A phenylalanine, the only aromatic residue in the binding site, sits on a helix of our target, transcription elongation factor GreAB from Alteromonadales. The structures here, like every stated effect on binding, come from computation and not from experiment.

Target: MKKQPEIIISTADLAELEFQIARIKQPDESIKALEDELARATIVSVKSIPSNVVTIDSQVTFKVSGSGRTFTKTLCLPSCMDKYDDSISIFAPIGSAIIGLSKGQSIEWKIQGVQQSVEIVNVNKNPLR

Starting nanobody: QVQLVESGGGLVQAGGSLRLSCAASGRTDDIVIMGWFRQAPGKEREIVGAISWEVDKTYYADSVRGRVTISRDYAQNTVYLQMNSLKPEDTAVYYCAALGLADLRRGIYTGSYKYWGQGTQVTVSS

Backbone model:
């Protein structure tokens, strides 16, 4: 088994994630994995969340090892997909995999049976976004 | 170490409105979420909604969405539950509860709230 990186979650994001997860009637494997990560997360106050940590409403640049491509997306709630031009749901497979990771961290991620590595390259928390 | 006191309950006609208050005292700096619950006779206690202590984010149960509003007064450590368009089915004892950081990992819907008020009766007549 592979060691998963530690995630850091604000009290506000944790409450939101737990609220949304509780409303999912048939959670899949990625949601159950997220629940396990939240159970082990380092929890900090909203004002104490580091600027380089992926949060809800943060813009994240990440690199996927399989393609070598870099992507920039803004994590948002499923209900807020129109909020940003580059929105991605926190419950899409990649969204749930990267929430709470810090710049420079990588996580191993399996989608459709293919093992991938995802590295967090940059996190932007612009108040206007 | 946290004391919660509900007020504002009573008898109201169907279609009416009522505002409940929950005053918190003691070691309130440990509070992360304030929740409103209700329990009708012969039924399990259920969440009505909750509000984050740090930010203006509210959460509502589907059964009451659109009919209730939760707000807070940080200066007085008080949370309000405004209920509109009341129905006889809303008859219950209403409780406020506080959730600390250690318990947040179990979600805001669980029965793991550490501090509870004694409840206030709301009766909606037809």
């Amino acid at each position: 088994m592979k060691k998963q990186p530690e995630i850091i979650i604000s009290t506000a994001d944790l409450a939101e994630l737990e609220f949304q997860i509780a409303r999912i009637k048939q959670p899949d494997e990625s949601i159950k994995a997220l629940e396990d990560e939240l159970a082990r997360a380092t929890i900090v106050s909203v004002k104490s969340i580091p600027s380089n940590v992926v949060t809800i409403d943060s813009q994240v640049t990440f690199k996927v090892s399989g393609s070598g491509r870099t992507f920039t997306k803004t994590l948002c709630l499923p209900s807020c997909m129109d909020k940003y031009d580059d929105s991605i749901s926190i419950f899409a497979p990649i969204g749930s995999a990267i929430i709470g990771l810090s710049k420079g961290q990588s996580i191993e991620w399996k989608i459709q049976g293919v093992q991938q590595s995802v590295e967090i390259v940059n996190v932007n928390k612009n108040p206007l976004r | 170490q946290v004391q919660l006191v509900e007020s504002g309950g009573g008898l109201v006609q169907a279609g009416g409105s009522l505002r409940l208050s929950c005053a918190a005292s003691g070691r309130t700096d440990d509070i992360v979420i304030m929740g409103w619950f209700r329990q009708a006779p012969g039924k399990e206690r259920e969440i009505v909604g909750a509000i984050s202590w740090e930010v203006d984010k509210t959460y509502y149960a589907d059964s009451v969405r659109g009919r209730v509003t939760i707000s807070r007064d940080y200066a007085q450590n008080t949370v309000y539950l405004q209920m509109n368009s009341l129905k006889p089915e809303d008859t219950a004892v209403y409780y406020c509860a506080a959730l600390g950081l250690a318990d947040l990992r179990r979600g805001i819907y669980t029965g793991s709230y550490k501090y509870w008020g004694q409840g206030t009766q709301v009766t909606v007549s037809s």

Numbering runs sequentially along each chain, without an antibody scheme. The phenylalanine is target Phe19. Every mutation is in the binder, and each variant is built on the running best and compared with it.

Q: CDR3's Ile108 rests against target Ala15 and Phe19. Should I expect Ile108→Ala to boost binding?

A: No, expect a decline, so the starting design stays. The variant cannot be placed reliably on the target. Alanine is probably too short to cover this nonpolar patch.

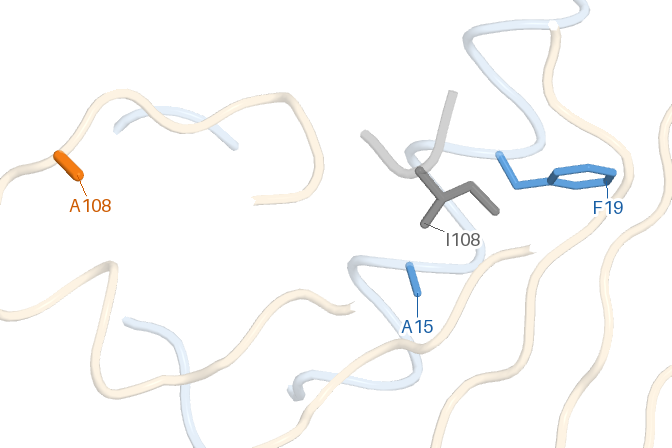
Ile108→Ala overlaid on the earlier pose by Ala15 and Phe19, with the old side chain gray, the new one orange and target residues blue. Dashes in these pictures mark polar contacts in a single prediction; only those that persist from model to model count as bonds in the text.

Q: In CDR2, Ser52 has no stable contact, while Tyr59 lies against target Ala15, Glu16 and Phe19. Is Ser52→Val with Tyr59→Met positive, negative or null for predicted affinity?

A: Positive, most likely, and both are kept. Val52 reaches target Ala12, and Met59 retains the tyrosine's partners. Added nonpolar contact may explain the gain, though neither mutation is tested alone.

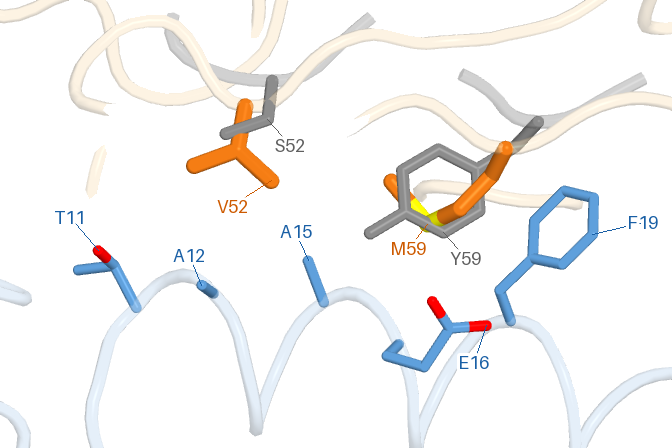
Ser52→Val and Tyr59→Met with target Thr11, Ala12, Ala15, Glu16 and Phe19.

Q: CDR2's Val55 touches target Val46, and Ile108 touches target Ala15. Could you tell me whether Val55→Ile with Ile108→Val is likely to hurt the interaction?

A: No, it is predicted to help, and both carry forward. Ile55 spans target Ala12 and Val46, while Val108 still meets Ala15. The longer reach at 55 may contribute, but the credit cannot be divided.

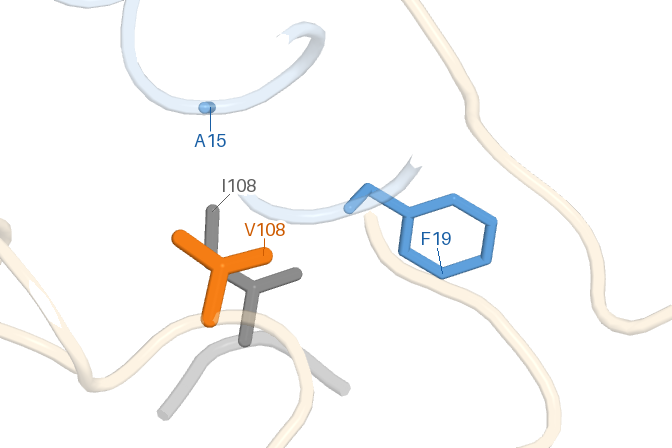
Ile108→Val beside target Ala15 and Phe19.

Q: CDR3's Arg106 grazes target Glu18, and Val108 sits against target Ala15. In the model, does Arg106→Ser with Val108→Thr tighten or loosen the complex?

A: It loosens the modelled complex greatly, and both are dropped. The binder repositions, and neither new residue holds a contact. Threonine resembles valine in shape, so its hydroxyl may suit the nonpolar patch poorly, though losing the arginine could also matter.

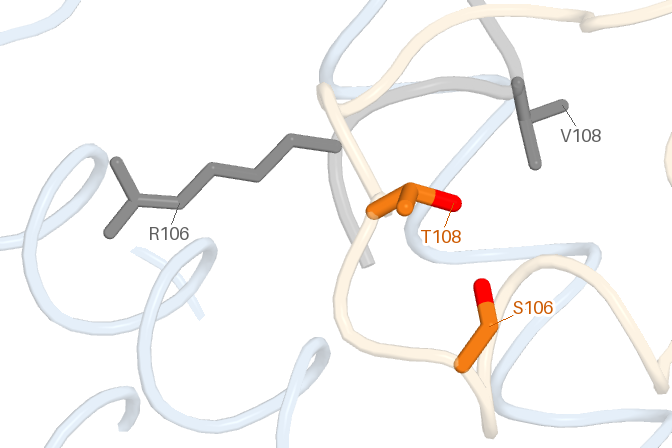
Arg106→Ser and Val108→Thr, with the old binder overlaid on the new pose.

Q: CDR2's Lys57 forms a salt bridge with target Glu16. In CDR3, Leu104 contacts target Thr11, Leu14 and Ala15, and Arg105 hydrogen-bonds to the target backbone at Leu38, Ala39 and Ala41. How should Lys57→Gln, Leu104→Val and Arg105→Gly together rank against the running best?

A: Far below it in predicted binding, so none is kept. In an altered pose, Gln57 hydrogen-bonds to Glu16, Val104 meets target Leu14, Leu38 and Ile43, and Gly105's backbone bonds to target Glu18. These probably cannot replace the salt bridge and the arginine's hydrogen bonds.

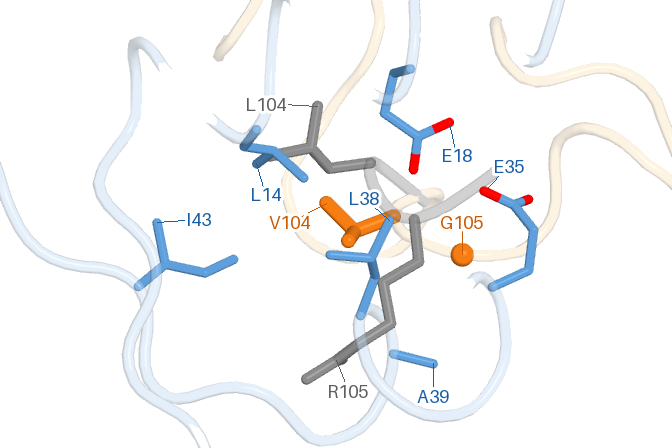
Leu104→Val and Arg105→Gly, overlaid in the new pose near target Leu14, Glu18, Leu38, Ala39 and Ile43.

Q: Arg106 still brushes target Glu18, and Val108 meets target Ala15. Should I expect Arg106→His with Val108→Asp to boost binding?

A: No, expect a steep decline, and both are discarded. No dependable pose emerges. A carboxylate at a nonpolar patch near acidic Glu18 is plausibly costly, although the histidine may share the blame.

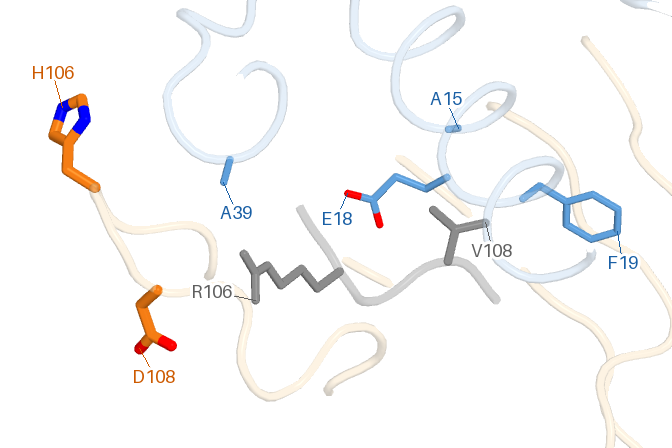
Arg106→His and Val108→Asp overlaid on the earlier pose near target Ala15, Glu18 and Phe19.

Q: Val52 touches target Ala12, Leu104 covers target Thr11, Leu14 and Ala15, and Arg105 bonds to the target backbone. How would you rate Val52→Ala, Leu104→Ile and Arg105→Ser together for predicted affinity?

A: Strongly negative, most likely, so the running best stands. The binder settles differently, with Ile104 against target Leu14 and Ile43, and Ala52 and Ser105 making only glancing contact. Serine presumably cannot reach the backbone groups that arginine held, though all three mutations may contribute.

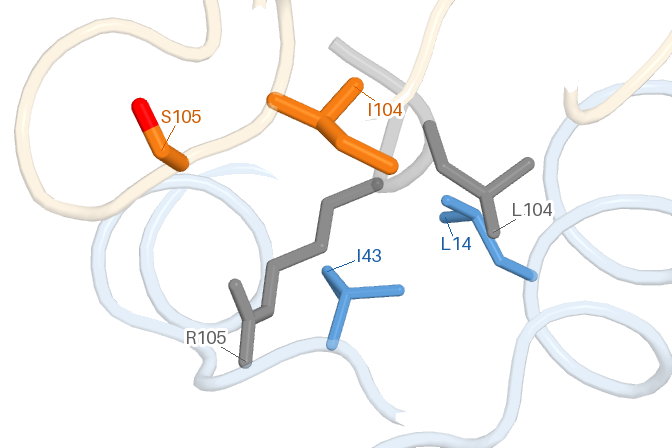
Leu104→Ile and Arg105→Ser, overlaid in the new pose by target Leu14 and Ile43.

Q: CDR1's Ile33 leans on target Ala15. Is Ile33→Val likely to hurt the interaction?

A: No, it should actually help in the model, and it is kept. Val33 only skims Ala15, while binder Val32 gains contact with target Thr11. The smaller side chain may let the loop settle closer.

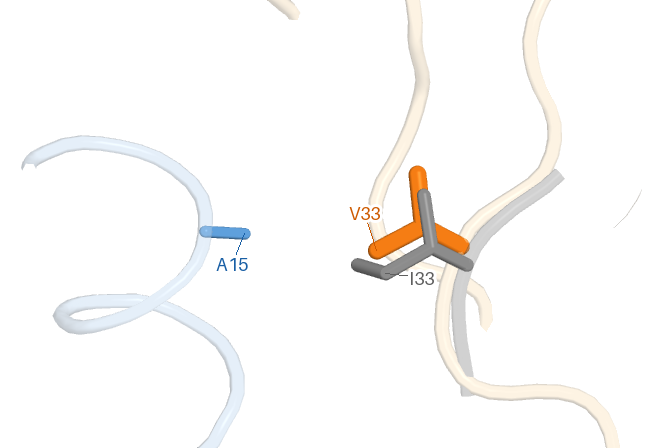
Ile33→Val beside target Ala15.

Q: CDR3's Gly107 grazes target Glu18. Val108 now touches target Ala15 and Phe19, and its backbone bonds to Glu18. Does Gly107→Phe with Val108→Ile tighten or loosen the modelled complex?

A: Neither; it is about unchanged, and the pair is not adopted. Phe107 covers Ala15 and Phe19, and Ile108 touches Phe19. However, binder Ile47 and Tyr109 lose Phe19 and Leu104 loses Ala15, so the added bulk seems merely to trade contacts.

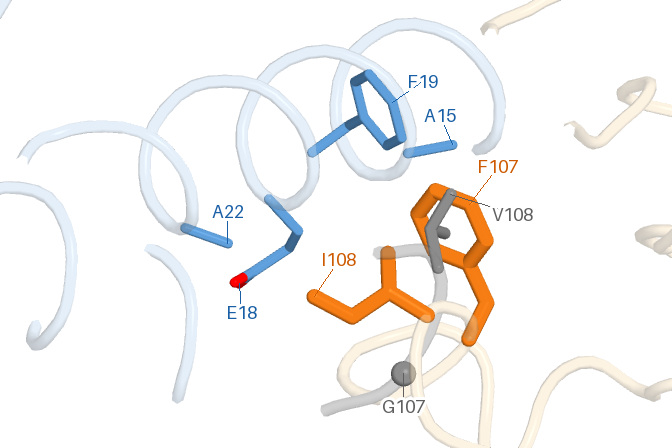
Gly107→Phe and Val108→Ile with target Ala15, Glu18, Phe19 and Ala22.

Q: CDR2's Glu54 lies against target Ser45 and Val46 and hydrogen-bonds to the backbone of Val46 and Lys47. Where should Glu54→Ile rank against the running best?

A: Far below it in predicted binding, and it is rejected. The model finds no trustworthy placement. Isoleucine's side chain cannot accept hydrogen bonds, which suggests that the carboxylate anchors this edge of the site.

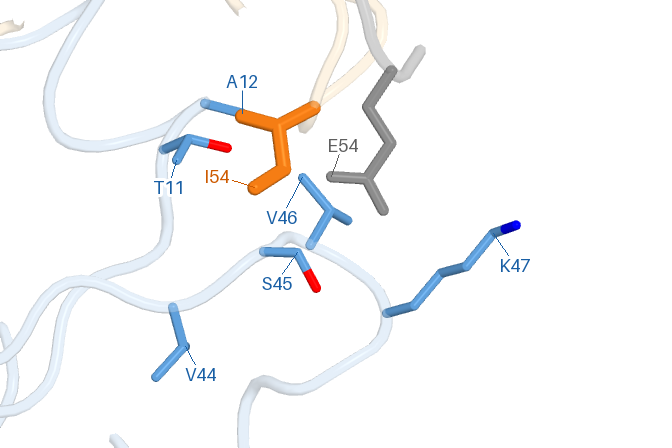
Glu54→Ile overlaid on the earlier pose near target Ser45, Val46 and Lys47.

Q: Leu104 nestles among target Thr11, Leu14 and Ala15. Should I expect Leu104→Val alone to boost binding?

A: No, expect a decline, so leucine stays. Val104 makes no lasting contact, probably because it is shorter and branches too near the backbone.

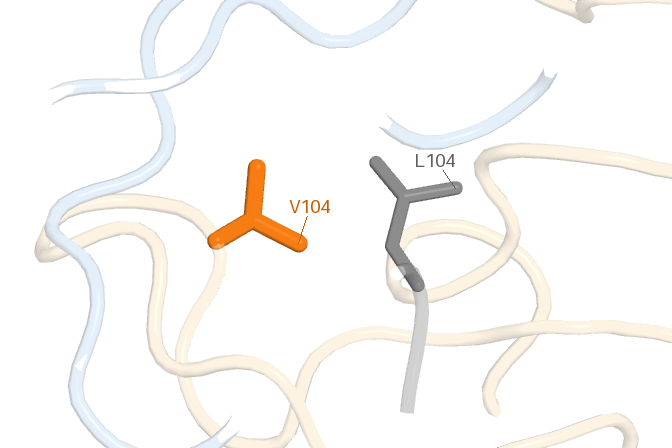
Leu104→Val, with the old binder overlaid on the new pose.

Q: Val52 rests against target Ala12. Is Val52→Ile positive, negative or null for predicted affinity?

A: Negative, most likely, so valine stays. Ile52 touches both Ala12 and target Ala15, but binder Met59 loses Ala15 and Lys57 packs less against target Glu16. The extra carbon may crowd its neighbours.

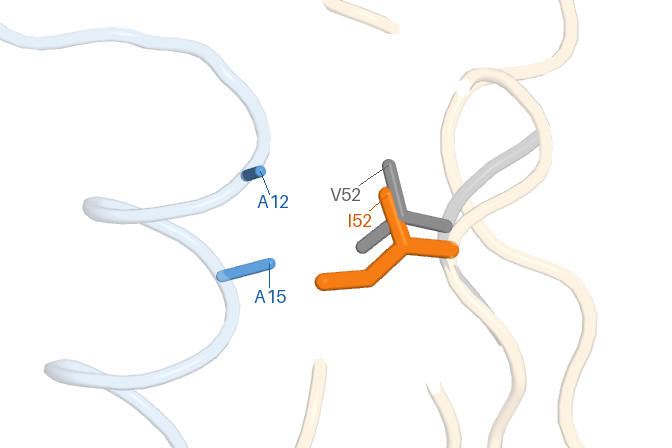
Val52→Ile with target Ala12 and Ala15.

Q: Met59 contacts target Ala15, Glu16 and Phe19, Gly107 brushes target Glu18, and CDR3's Thr110 has no regular partner. Are Met59→Val, Gly107→Asn and Thr110→Arg together likely to hurt the interaction?

A: Yes, the predicted harm is large, and none is kept. All three positions keep much the same contacts, though binder Arg105 loses its bond to target Ala39 and Val108 loses Phe19. These small changes do not readily explain so large a drop.

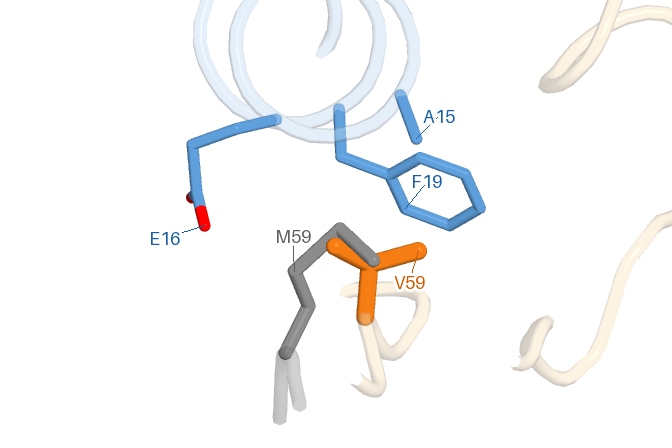
Met59→Val with target Ala15, Glu16 and Phe19.

Q: Val52 touches target Ala12, and Val108 touches target Ala15 and Phe19. CDR3's Tyr109 lies along target Phe19, Ala22 and Arg23, its backbone bonded to Glu18. Do Val52→Asp, Val108→Ile and Tyr109→Pro together tighten or loosen the modelled complex?

A: They loosen it greatly and are dropped. The binder moves, with Asp52 still at Ala12 but positions 108 and 109 disengaged. Proline cannot donate a backbone hydrogen bond and may distort the loop, while the new charge at 52 could add to the cost.

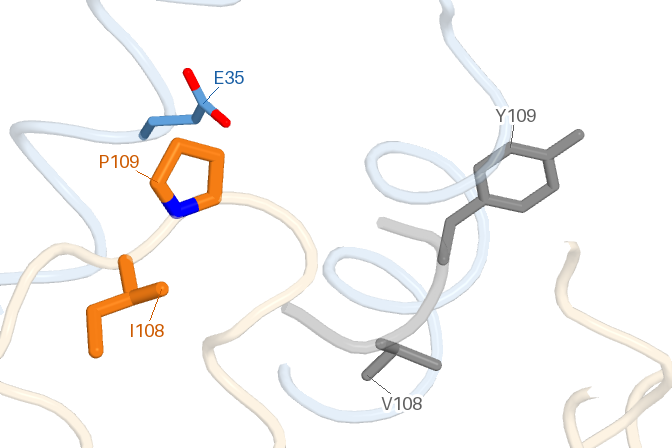
Val108→Ile and Tyr109→Pro, overlaid in the new pose near target Glu35.

Q: Arg105 bonds to the target backbone at Leu38, Ala39 and Ala41, Gly107 skims target Glu18, and Tyr109 contacts target Phe19, Ala22 and Arg23. How should Arg105→Met, Gly107→Pro and Tyr109→Glu together rank against the running best?

A: Far below it in predicted binding, so it stands. No credible pose results. Methionine lacks arginine's hydrogen-bond donors and proline restricts the loop, but the individual effects cannot be separated.

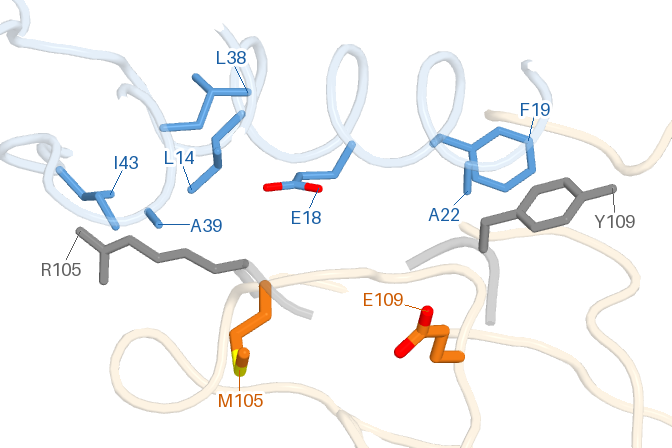
Arg105→Met and Tyr109→Glu with target Glu18, Phe19, Ala22, Leu38, Ala39 and Ile43.

Q: CDR2's Asp56 and CDR3's Gly100 have no consistent contacts, while Tyr109 meets target Glu18, Phe19, Ala22 and Arg23. Should I expect Asp56→Gly, Gly100→Leu and Tyr109→Glu together to boost binding?

A: Yes, a boost is predicted, and all three are kept. Glu109 touches Ala22 and forms a salt bridge with Arg23, which binder Asp62 gives up. That pairing may help, although Gly56 and Leu100, still without contacts, could act through loop shape. The previous variant's decline therefore probably owes more to its other mutations.

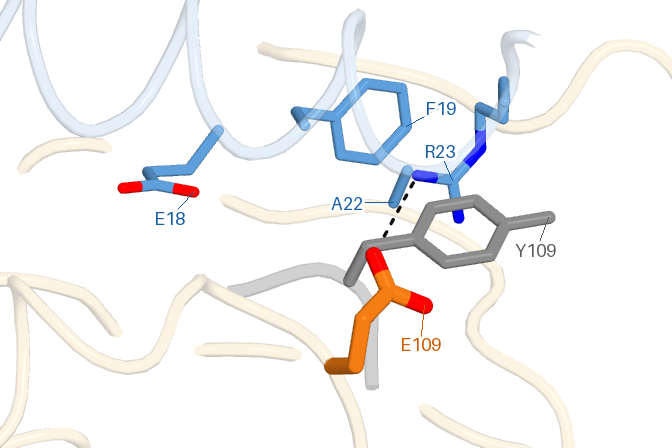
Tyr109→Glu with target Glu18, Phe19, Ala22 and Arg23.

Q: CDR3's Ala102 has no steady partner on the target. How would you rate Ala102→Lys for predicted affinity?

A: Null, most likely, so alanine stays. Lys102 finds no partner either, and presumably faces solvent.

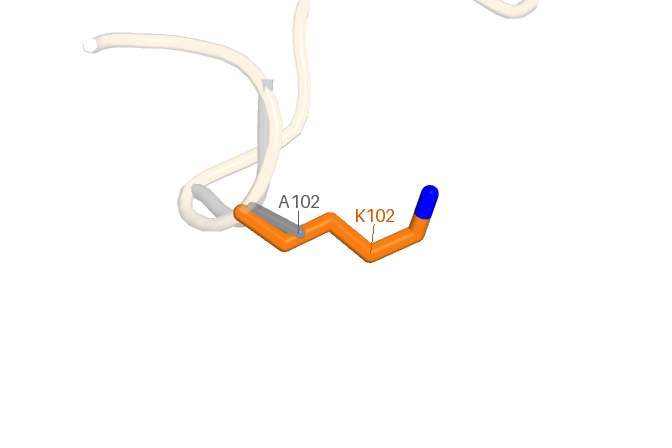
Ala102→Lys, with no target residue near enough to draw.

The overall best carries Ile33→Val, Ser52→Val, Val55→Ile, Asp56→Gly, Tyr59→Met, Gly100→Leu, Ile108→Val and Tyr109→Glu. Its interface is modelled with confidence, and it is predicted to bind far better than the start.

Final nanobody: QVQLVESGGGLVQAGGSLRLSCAASGRTDDIVVMGWFRQAPGKEREIVGAIVWEIGKTMYADSVRGRVTISRDYAQNTVYLQMNSLKPEDTAVYYCAALLLADLRRGVETGSYKYWGQGTQVTVSS

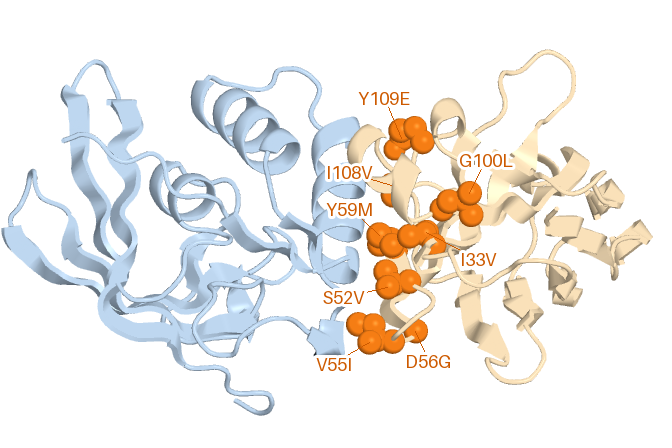
The final complex, with the target pale blue, the binder pale orange and side chains that differ from the start as orange spheres.

The predictions favor a closely fitted nonpolar centre over target Thr11, Ala12, Leu14, Ala15 and Phe19. In the binder, that means valine at 33 and 52, leucine at 104, methionine at 59 and valine or isoleucine at 108, with framework Ile47 against Phe19 and Ile55 against target Val46. Around this centre, they favor Glu54 and Arg105 bonding to the target backbone, Lys57 paired with target Glu16, and Glu109 paired with target Arg23.

They disfavor losing the hydrogen bonds at 54, shortening 104 or 108, and enlarging 52. Replacing Arg105, putting a polar residue at 108 or adding proline to CDR3 also looks best avoided, though these are seen only in combination with other mutations.